Client: What is the target?

Consultant: It is a betaproteobacterial protein of the low molecular weight protein tyrosine phosphatase family, or possibly one domain of it. The site spans helices, strands and loops, mixing acidic side chains with nonpolar patches.

Client: Here is the target sequence: MPTDLINVLFICGKNRWRSQTAEQMFAGHPDIACASASLSHDVDVAVTGELLEWAELIFVMEPEHKDKLSDRFKDHLRGKRVVCLGILDHYKYMDPALVKLLRIKVPPHLPGGGQVY

And here is the starting design, a 76-residue minibinder: MIEEVKREIEETNRMAREAMAKYRGYWRKYKELKKELGPDDPETKAYKRMAMAEHALYRALMRRLYQLYQLLKALQ

Folding the sequences together gives this model.
């Protein structure tokens, strides 16, 4: 029986540089479907209740992002895995240093555990 | 050439967001039907197929988006 994909959401605070980079890197992963969004309201893809209901595994970049997410969307986060990657807002989209950090920090939490992409 | 690539990036990104939104909608319906009717019911399977088709389109658009960003970077 085919296994369903795991829905993964990457979240940044102000911009989408870190989360959009993660989405690009993992878009081809065989066992997940992923998206990215920002906690800012003035962006092209903002976090919504619908996205959080869809997501089964949520990555945030900084502890502040987890706090903001919990404050604004507590009911949507019940029973969801929220993982903080500890990646500061020092990177532009697809920065090689950011890619290296994501390649190390994200795969341990994905299906198959510990695989490197 | 640079402005053309930028416009194509914008359109490709828009198409990718639309495909992902469609995937999420079909996935939600699929999940509801799976719980209600089971994974082998024809309607459950139909929504799973539609979700997977939109996700496959999304992946293709993301690959193209990456290629367009690389082209833009090379032109600058």
């Amino acid at each position: 029986m085919p296994t369903d994909l795991i829905n993964v959401l990457f979240i940044c605070g102000k911009n989408r540089w870190r989360s959009q980079t993660a989405e690009q890197m993992f878009a081809g992963h065989p066992d997940i479907a992923c998206a990215s969004a920002s906690l800012s309201h003035d962006v092209d893809v903002a976090v919504t209740g619908e996205l959080l209901e869809w997501a089964e595994l949520i990555f945030v970049m900084e502890p502040e992002h987890k706090d903001k997410l919990s404050d604004r969307f507590k009911d949507h986060l019940r029973g969801k895995r929220v993982v903080c990657l500890g990646i500061l807002d020092h990177y532009k989209y697809m920065d090689p240093a950011l890619v290296k950090l994501l390649r190390i920090k994200v795969p341990p939490h994905l299906p198959g555990g510990g695989q490197v992409y | 050439m640079i402005e053309e690539v930028k416009r194509e990036i914008e359109e490709t990104n828009r198409m990718a967001r639309e495909a992902m939104a469609k995937y999420r909608g079909y996935w939600r319906k699929y999940k509801e039907l799976k719980k209600e009717l089971g994974p082998d019911d024809p309607e459950t399977k139909a929504y799973k197929r539609m979700a997977m088709a939109e996700h496959a389109l999304y992946r293709a658009l993301m690959r193209r988006l990456y290629q367009l960003y690389q082209l833009l970077k090379a032109l600058q």

Consultant: It meets the target with two helices. Every structure and binding outcome here comes from prediction, not measurement. Edited residues are always the binder's and their contact partners the target's, and each design is compared with the working design, the best so far.

Client: What about Arg24Asp with Lys48Tyr? Arg24, in the first helix, forms a salt bridge with Glu50 and rests on Leu51 and Trp54. Lys48, in the second, pairs with Asp4.

Consultant: Predicted binding is greatly reduced, and no reliable pose emerges. Both salt bridges lose their positive partner, and aspartate probably repels Glu50.

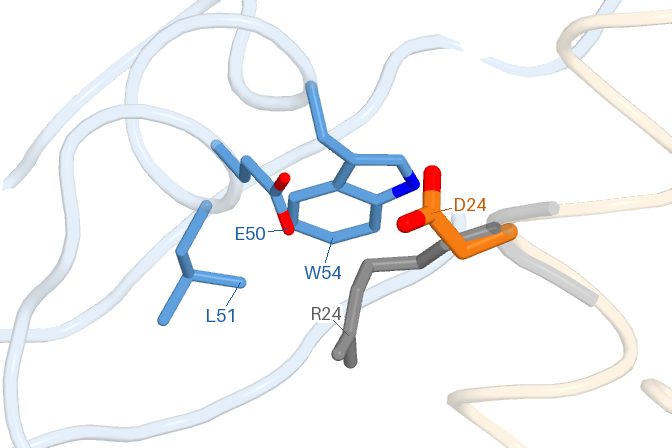
Arg24Asp beside target Glu50, Leu51 and Trp54, with the old side chain gray, the new one orange and target residues blue. Only one of the repeated predictions is pictured each time, with dashes for its possible hydrogen bonds; the description keeps to bonds found in a majority of the models.

Client: And Arg24Lys, His55Gln and Tyr66Phe? In the second helix, His55 lies against Leu5 and Ala33, and Tyr66 against Gln24 and Met94.

Consultant: This is expected to be a much weaker binder. Its placement is uncertain, so although each edit looks mild, I cannot say which matters.

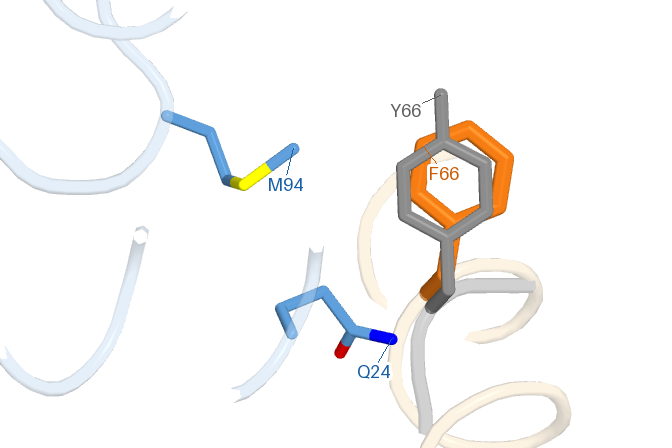
Tyr66Phe overlaid on the earlier pose, with target Gln24 and Met94.

Client: Take Arg24Leu, Trp27Gly and Arg59Met. The binder's Trp27 sits against Asn7 and Trp54, while Arg59 hydrogen-bonds to the backbone of Ala27, His29 and Ile32.

Consultant: Predicted binding falls sharply, with no trustworthy pose. Leucine cannot form a salt bridge, methionine cannot replace those hydrogen bonds, and glycine may loosen the helix.

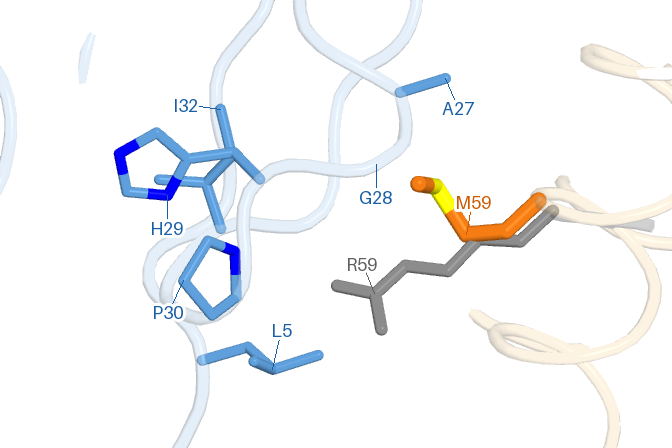
Arg59Met overlaid on the earlier pose, near target Ala27, Gly28, His29 and Ile32.

Client: What of Arg28Ala, Lys48Tyr and Tyr69Met? Arg28 also pairs with Glu50, Lys48 with Asp4, and Tyr69, late in the second helix, leans on Tyr93.

Consultant: A much weaker binder is expected. Ala28 makes no lasting contact, Tyr48 lies against the target's Pro2, and Met69 still meets Tyr93. Losing two salt bridges is the likeliest cost.

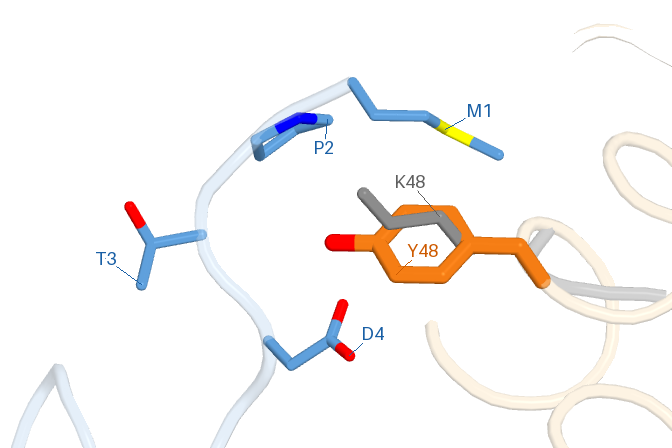
Lys48Tyr with target Met1, Pro2, Thr3 and Asp4.

Client: How does Tyr30Phe fare? This first-helix tyrosine touches Asp4 and hydrogen-bonds to it.

Consultant: Predicted binding is reduced. Phe30 has no stable contact with the target, suggesting that the hydroxyl is what holds the ring against Asp4.

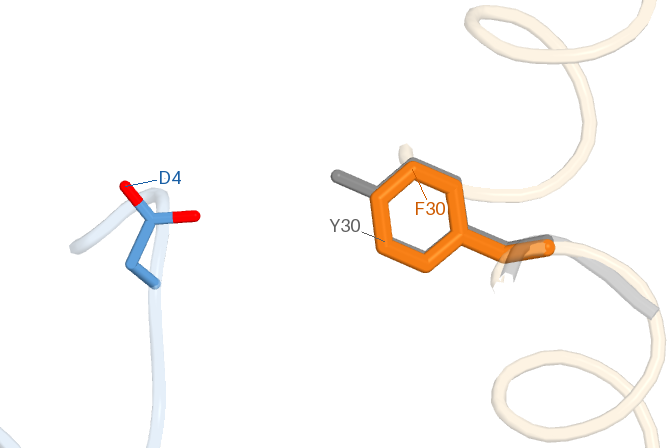
Tyr30Phe next to target Asp4.

Client: Consider Met20Gly with Tyr58Trp. Met20, in the first helix, grazes Cys34, Ala35 and Trp54. Tyr58, in the second, hydrogen-bonds to Glu23 and the Cys34 backbone.

Consultant: Predicted binding is far lower, and the pose is unresolved. Glycine may leave a gap, and tryptophan may be too bulky to make tyrosine's two bonds.

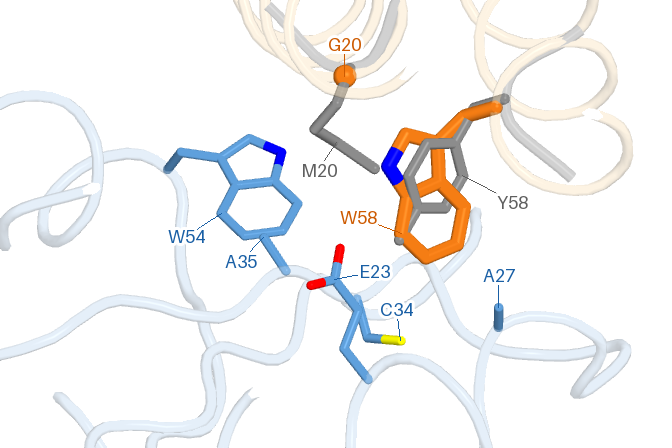
Tyr58Trp and Met20Gly overlaid on the earlier pose, among target Glu23, Cys34, Ala35 and Trp54.

Client: And Arg17Gln with Met62Ile? Arg17, in the first helix, pairs with Asp44 and touches Val45, but lies near the target's positive Arg16. Met62, in the second, covers Glu23, Gln24 and Ala27, with a backbone hydrogen bond to Gln24.

Consultant: This should be a much weaker binder by prediction, and it has no dependable pose. Branched isoleucine may fit poorly where flexible methionine lay, though the edits cannot be separated.

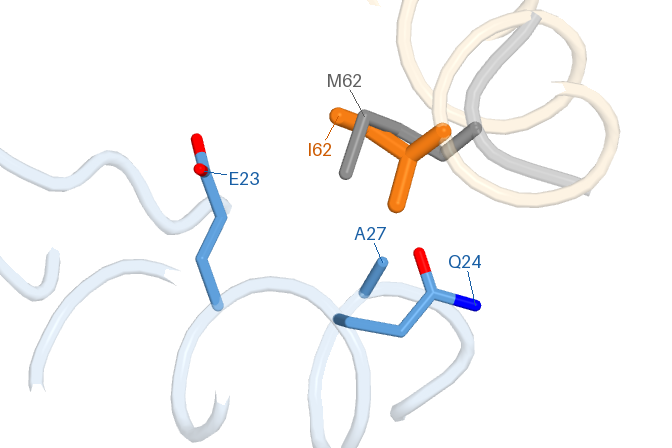
Met62Ile with target Glu23, Gln24 and Ala27.

Client: What does Trp27Asp do alone? That first-helix ring rests on Asn7 and Trp54.

Consultant: Predicted binding is improved, and this becomes the working design. Asp27 hydrogen-bonds to Asn7, whose amide seems to prefer a small polar partner to a bulky ring. The gain comes even though the binder's Met52 loses touch with Leu5.

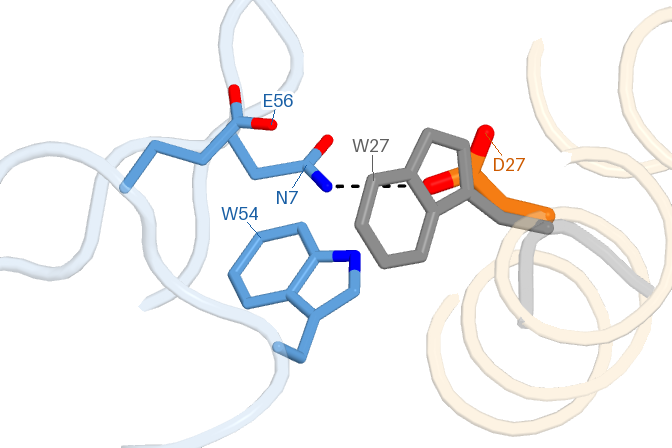
Trp27Asp with target Asn7, Trp54 and Glu56.

Client: With Asp27 in place, what about Tyr23Phe? Tyr23, a turn away, hydrogen-bonds to Asn7 and lies against Ala33 and Trp54.

Consultant: It is expected to be a weaker binder. The ring keeps both nonpolar contacts but loses the Asn7 bond, which probably outweighs a new one between the binder's Asn13 and Asp44.

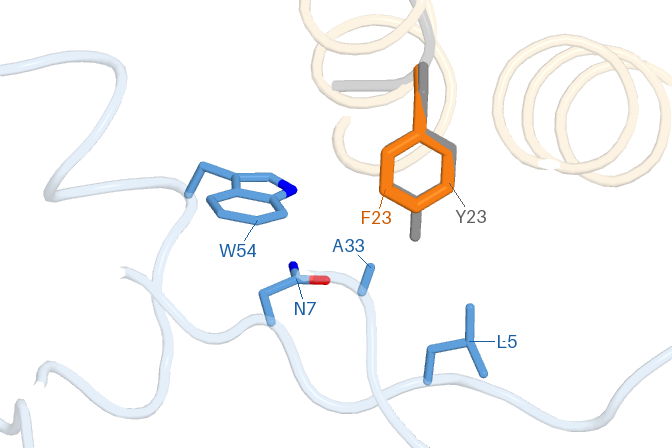
Tyr23Phe among target Leu5, Asn7, Ala33 and Trp54.

Client: And Pro39Gln with Tyr58Phe? Pro39 is in the binder's loop, with no lasting target contact. Tyr58 touches Glu23 and bonds to it and the Cys34 backbone.

Consultant: Predicted binding drops steeply, leaving no credible pose. Phenylalanine cannot make either hydrogen bond, a likely cause, although the loop edit could contribute.

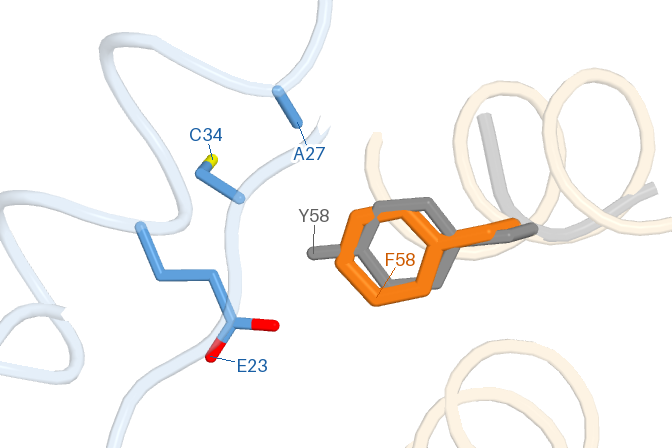
Tyr58Phe overlaid on the earlier pose, with target Glu23, Ala27 and Cys34.

Client: How about Arg24Lys with Tyr69Lys? Arg24 holds Glu50, Leu51 and Trp54, and Tyr69 rests on Tyr93.

Consultant: The prediction is a much weaker binder. The pose shifts, Lys24 keeps only Trp54, and Lys69 merely brushes Tyr93, though the binder's Met52 regains Leu5. Charge alone may not replace arginine's reach and flat tip.

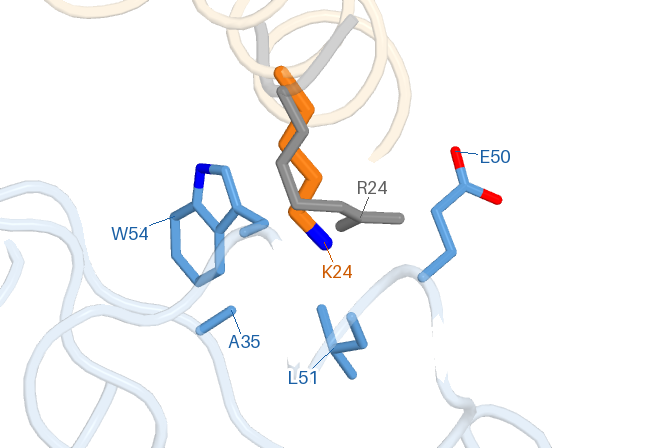
Arg24Lys with target Ala35, Glu50, Leu51 and Trp54.

Client: What happens with Met20Ile? In the working design, Met20 sits against Ala35 on a target strand.

Consultant: Predicted binding is greatly reduced. Ile20 only skims Cys34, and the binder's Arg24 loses its salt bridge to Glu50. A shorter, branched side chain probably seats this helix less well.

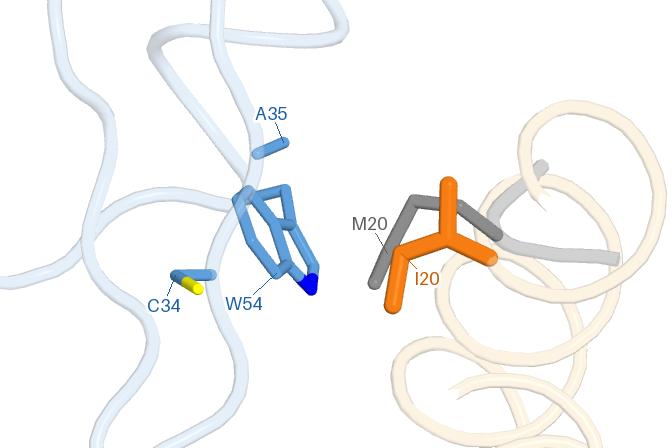
Met20Ile near target Cys34, Ala35 and Trp54.

Client: Take Arg17Ser with Tyr58Glu. Arg17 is now notable only for lying near the like-charged Arg16, while Tyr58 bonds to Glu23 and Cys34.

Consultant: A far weaker binder is expected, with no well-defined pose. Glutamate would face the negative Glu23 and could not donate to the backbone, making it the likelier culprit.

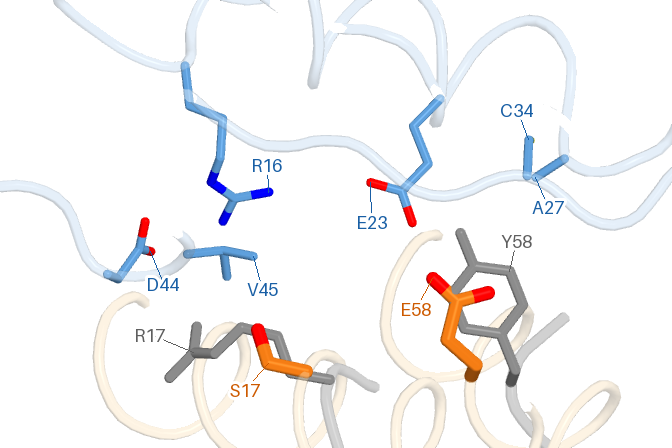
Tyr58Glu and Arg17Ser with target Arg16, Glu23, Cys34 and Asp44.

Client: And Asn13Lys with Arg28Glu? Asn13, in the first helix, lightly touches Gln20 and Asp44. Arg28 pairs with Glu50.

Consultant: Predicted binding is much reduced. Lys13 just grazes Gln20, Glu28 just grazes Trp54, and the binder's Arg24 also lets go of Glu50. Reversing the charge plausibly undoes both salt bridges there.

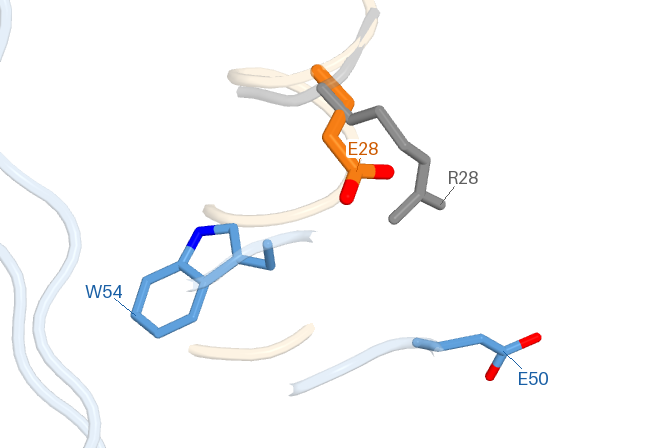
Arg28Glu with target Glu50 and Trp54.

Client: What about Arg17Asn with Leu65Lys? Arg17 sits near Arg16, and Leu65, in the second helix, makes slight contact with Gln24.

Consultant: This is expected to be a stronger binder, and both edits join the working design. Asn17 hydrogen-bonds to Asp44 and touches Val45, while Lys65 brushes Gln20, Gln24 and Tyr93. The binder's Asn13 also bonds to Asp44, and its Tyr69 reaches Met94. Relieving repulsion may help, but neither edit is tested alone.

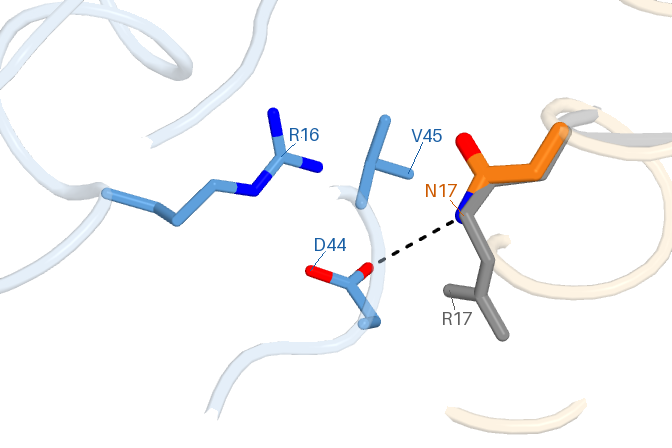
Arg17Asn with target Arg16, Asp44 and Val45.

Client: On that background, how do Arg24Lys and Tyr66Phe fare? Arg24 still holds Glu50, Leu51 and Trp54, and Tyr66 lies on Gln24 and Met94.

Consultant: Predicted binding falls a long way. Both new residues keep the packing, but the salt bridge from position 24 goes. The binder's Asn13 and Asn17 also lose Asp44, and its Met20 loses Ala35. This hints that arginine steadies the whole first helix.

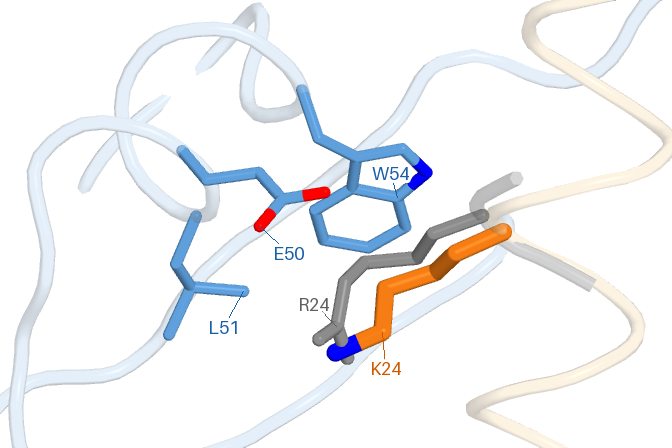
Arg24Lys beside target Glu50, Leu51 and Trp54.

Client: And Lys34Glu with Tyr66Met? Lys34, late in the first helix, forms a salt bridge with Asp4, and Tyr66 has those same two partners.

Consultant: Expect a much weaker binder, for which no convincing pose appears. Turning attraction to Asp4 into repulsion is a plausible reason, while methionine's share is unknown.

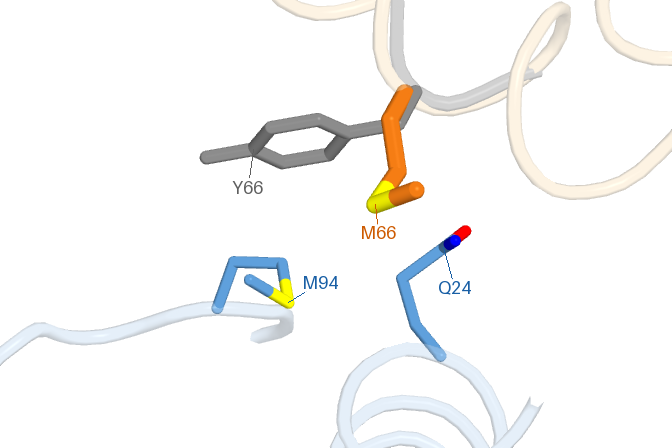
Tyr66Met overlaid on the earlier pose, with target Gln24 and Met94.

Client: What of Pro42Ala, Tyr58Lys and Tyr66Gly, all in the second helix? Pro42 has no lasting contact. Tyr58 touches Glu23 and Ala27 and bonds to Glu23 and the Cys34 backbone. Tyr66 covers Gln24 and Met94.

Consultant: Predicted binding is improved, so all three enter the working design. Lys58 forms a salt bridge with Glu23 and keeps the backbone bond, Gly66 hardly meets Gln24, and Ala42 makes no stable contact. Elsewhere in the binder, Met20 gains Ala33 and Cys34, Met52 regains Leu5, and Arg59 loses its His29 bond. Lysine may help by serving both partners with added charge, which tryptophan, phenylalanine and glutamate cannot do, but its effect is not isolated.

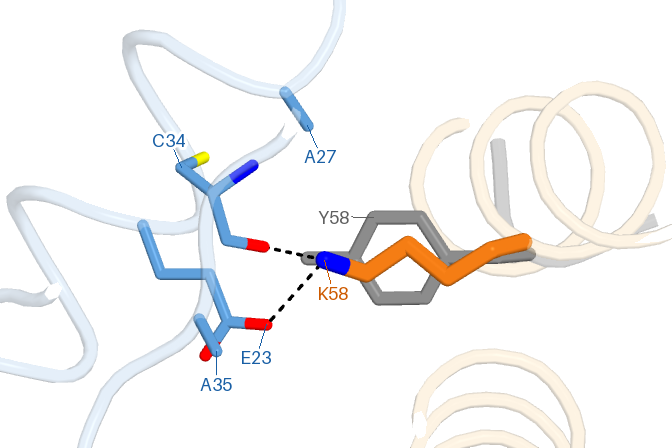
Tyr58Lys with target Glu23, Ala27, Cys34 and Ala35.

Client: And Arg28Val with Arg59Ile? Arg28 pairs with Glu50, while Arg59 touches Gly28 and bonds to the backbone of Ala27 and Gly28.

Consultant: Predicted binding is sharply reduced, and the binder's position is uncertain. Neither nonpolar side chain can make those polar contacts, which probably explains the loss.

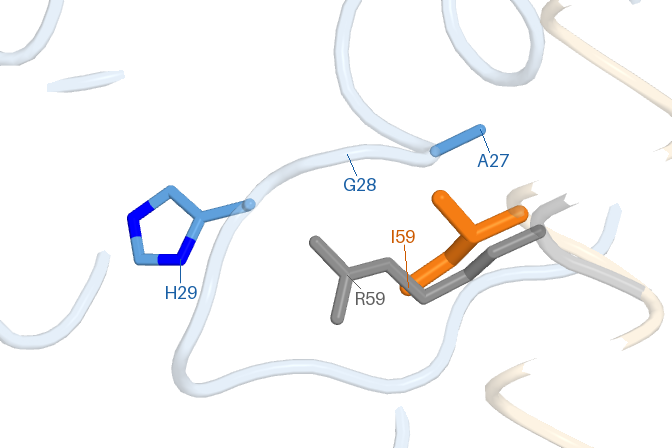
Arg59Ile overlaid on the earlier pose, with target Ala27, Gly28 and His29.

Client: Which design is best overall?

Consultant: The one carrying Arg17Asn, Trp27Asp, Pro42Ala, Tyr58Lys, Leu65Lys and Tyr66Gly. It is expected to be a much stronger binder than the start, and its interface is confidently modelled. Its sequence is: MIEEVKREIEETNRMANEAMAKYRGYDRKYKELKKELGPDDAETKAYKRMAMAEHALKRALMRRKGQLYQLLKALQ

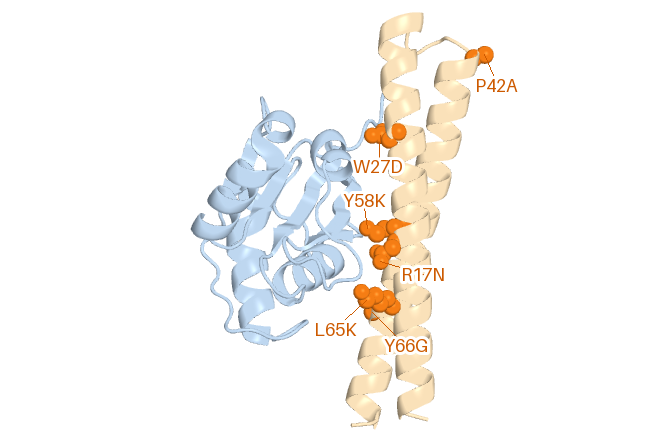
The final complex, with the target pale blue, the binder pale orange and side chains that differ from the start as orange spheres.

Client: So what does this target want from a binder?

Consultant: The predictions favor positive partners for its acidic residues: binder Arg24 and Arg28 for Glu50, Lys34 and Lys48 for Asp4, Lys58 for Glu23, and Lys31 for Glu56. Asp44, close to the target's Arg16, is served by neutral Asn13 and Asn17. The binder's Tyr23 and Asp27 bond to Asn7, its Tyr30 to Asp4, and its Arg59 to the target backbone.

For packing, they favor flexible Met20 over the target's strand and Trp54. Binder Met52 and His55 cover Leu5, Met62 lies across Glu23, Gln24 and Ala27, and Tyr69 meets Tyr93 and Met94. Position 66 can do without a ring.

The single edits argue against tryptophan at binder position 27, isoleucine at 20, and removing the hydroxyl at 23 or 30. Less directly, since those edits come in groups, the predictions disfavor lysine in place of Arg24, nonpolar residues at 58 or 59, and negative charges facing Asp4, Glu23 or Glu50.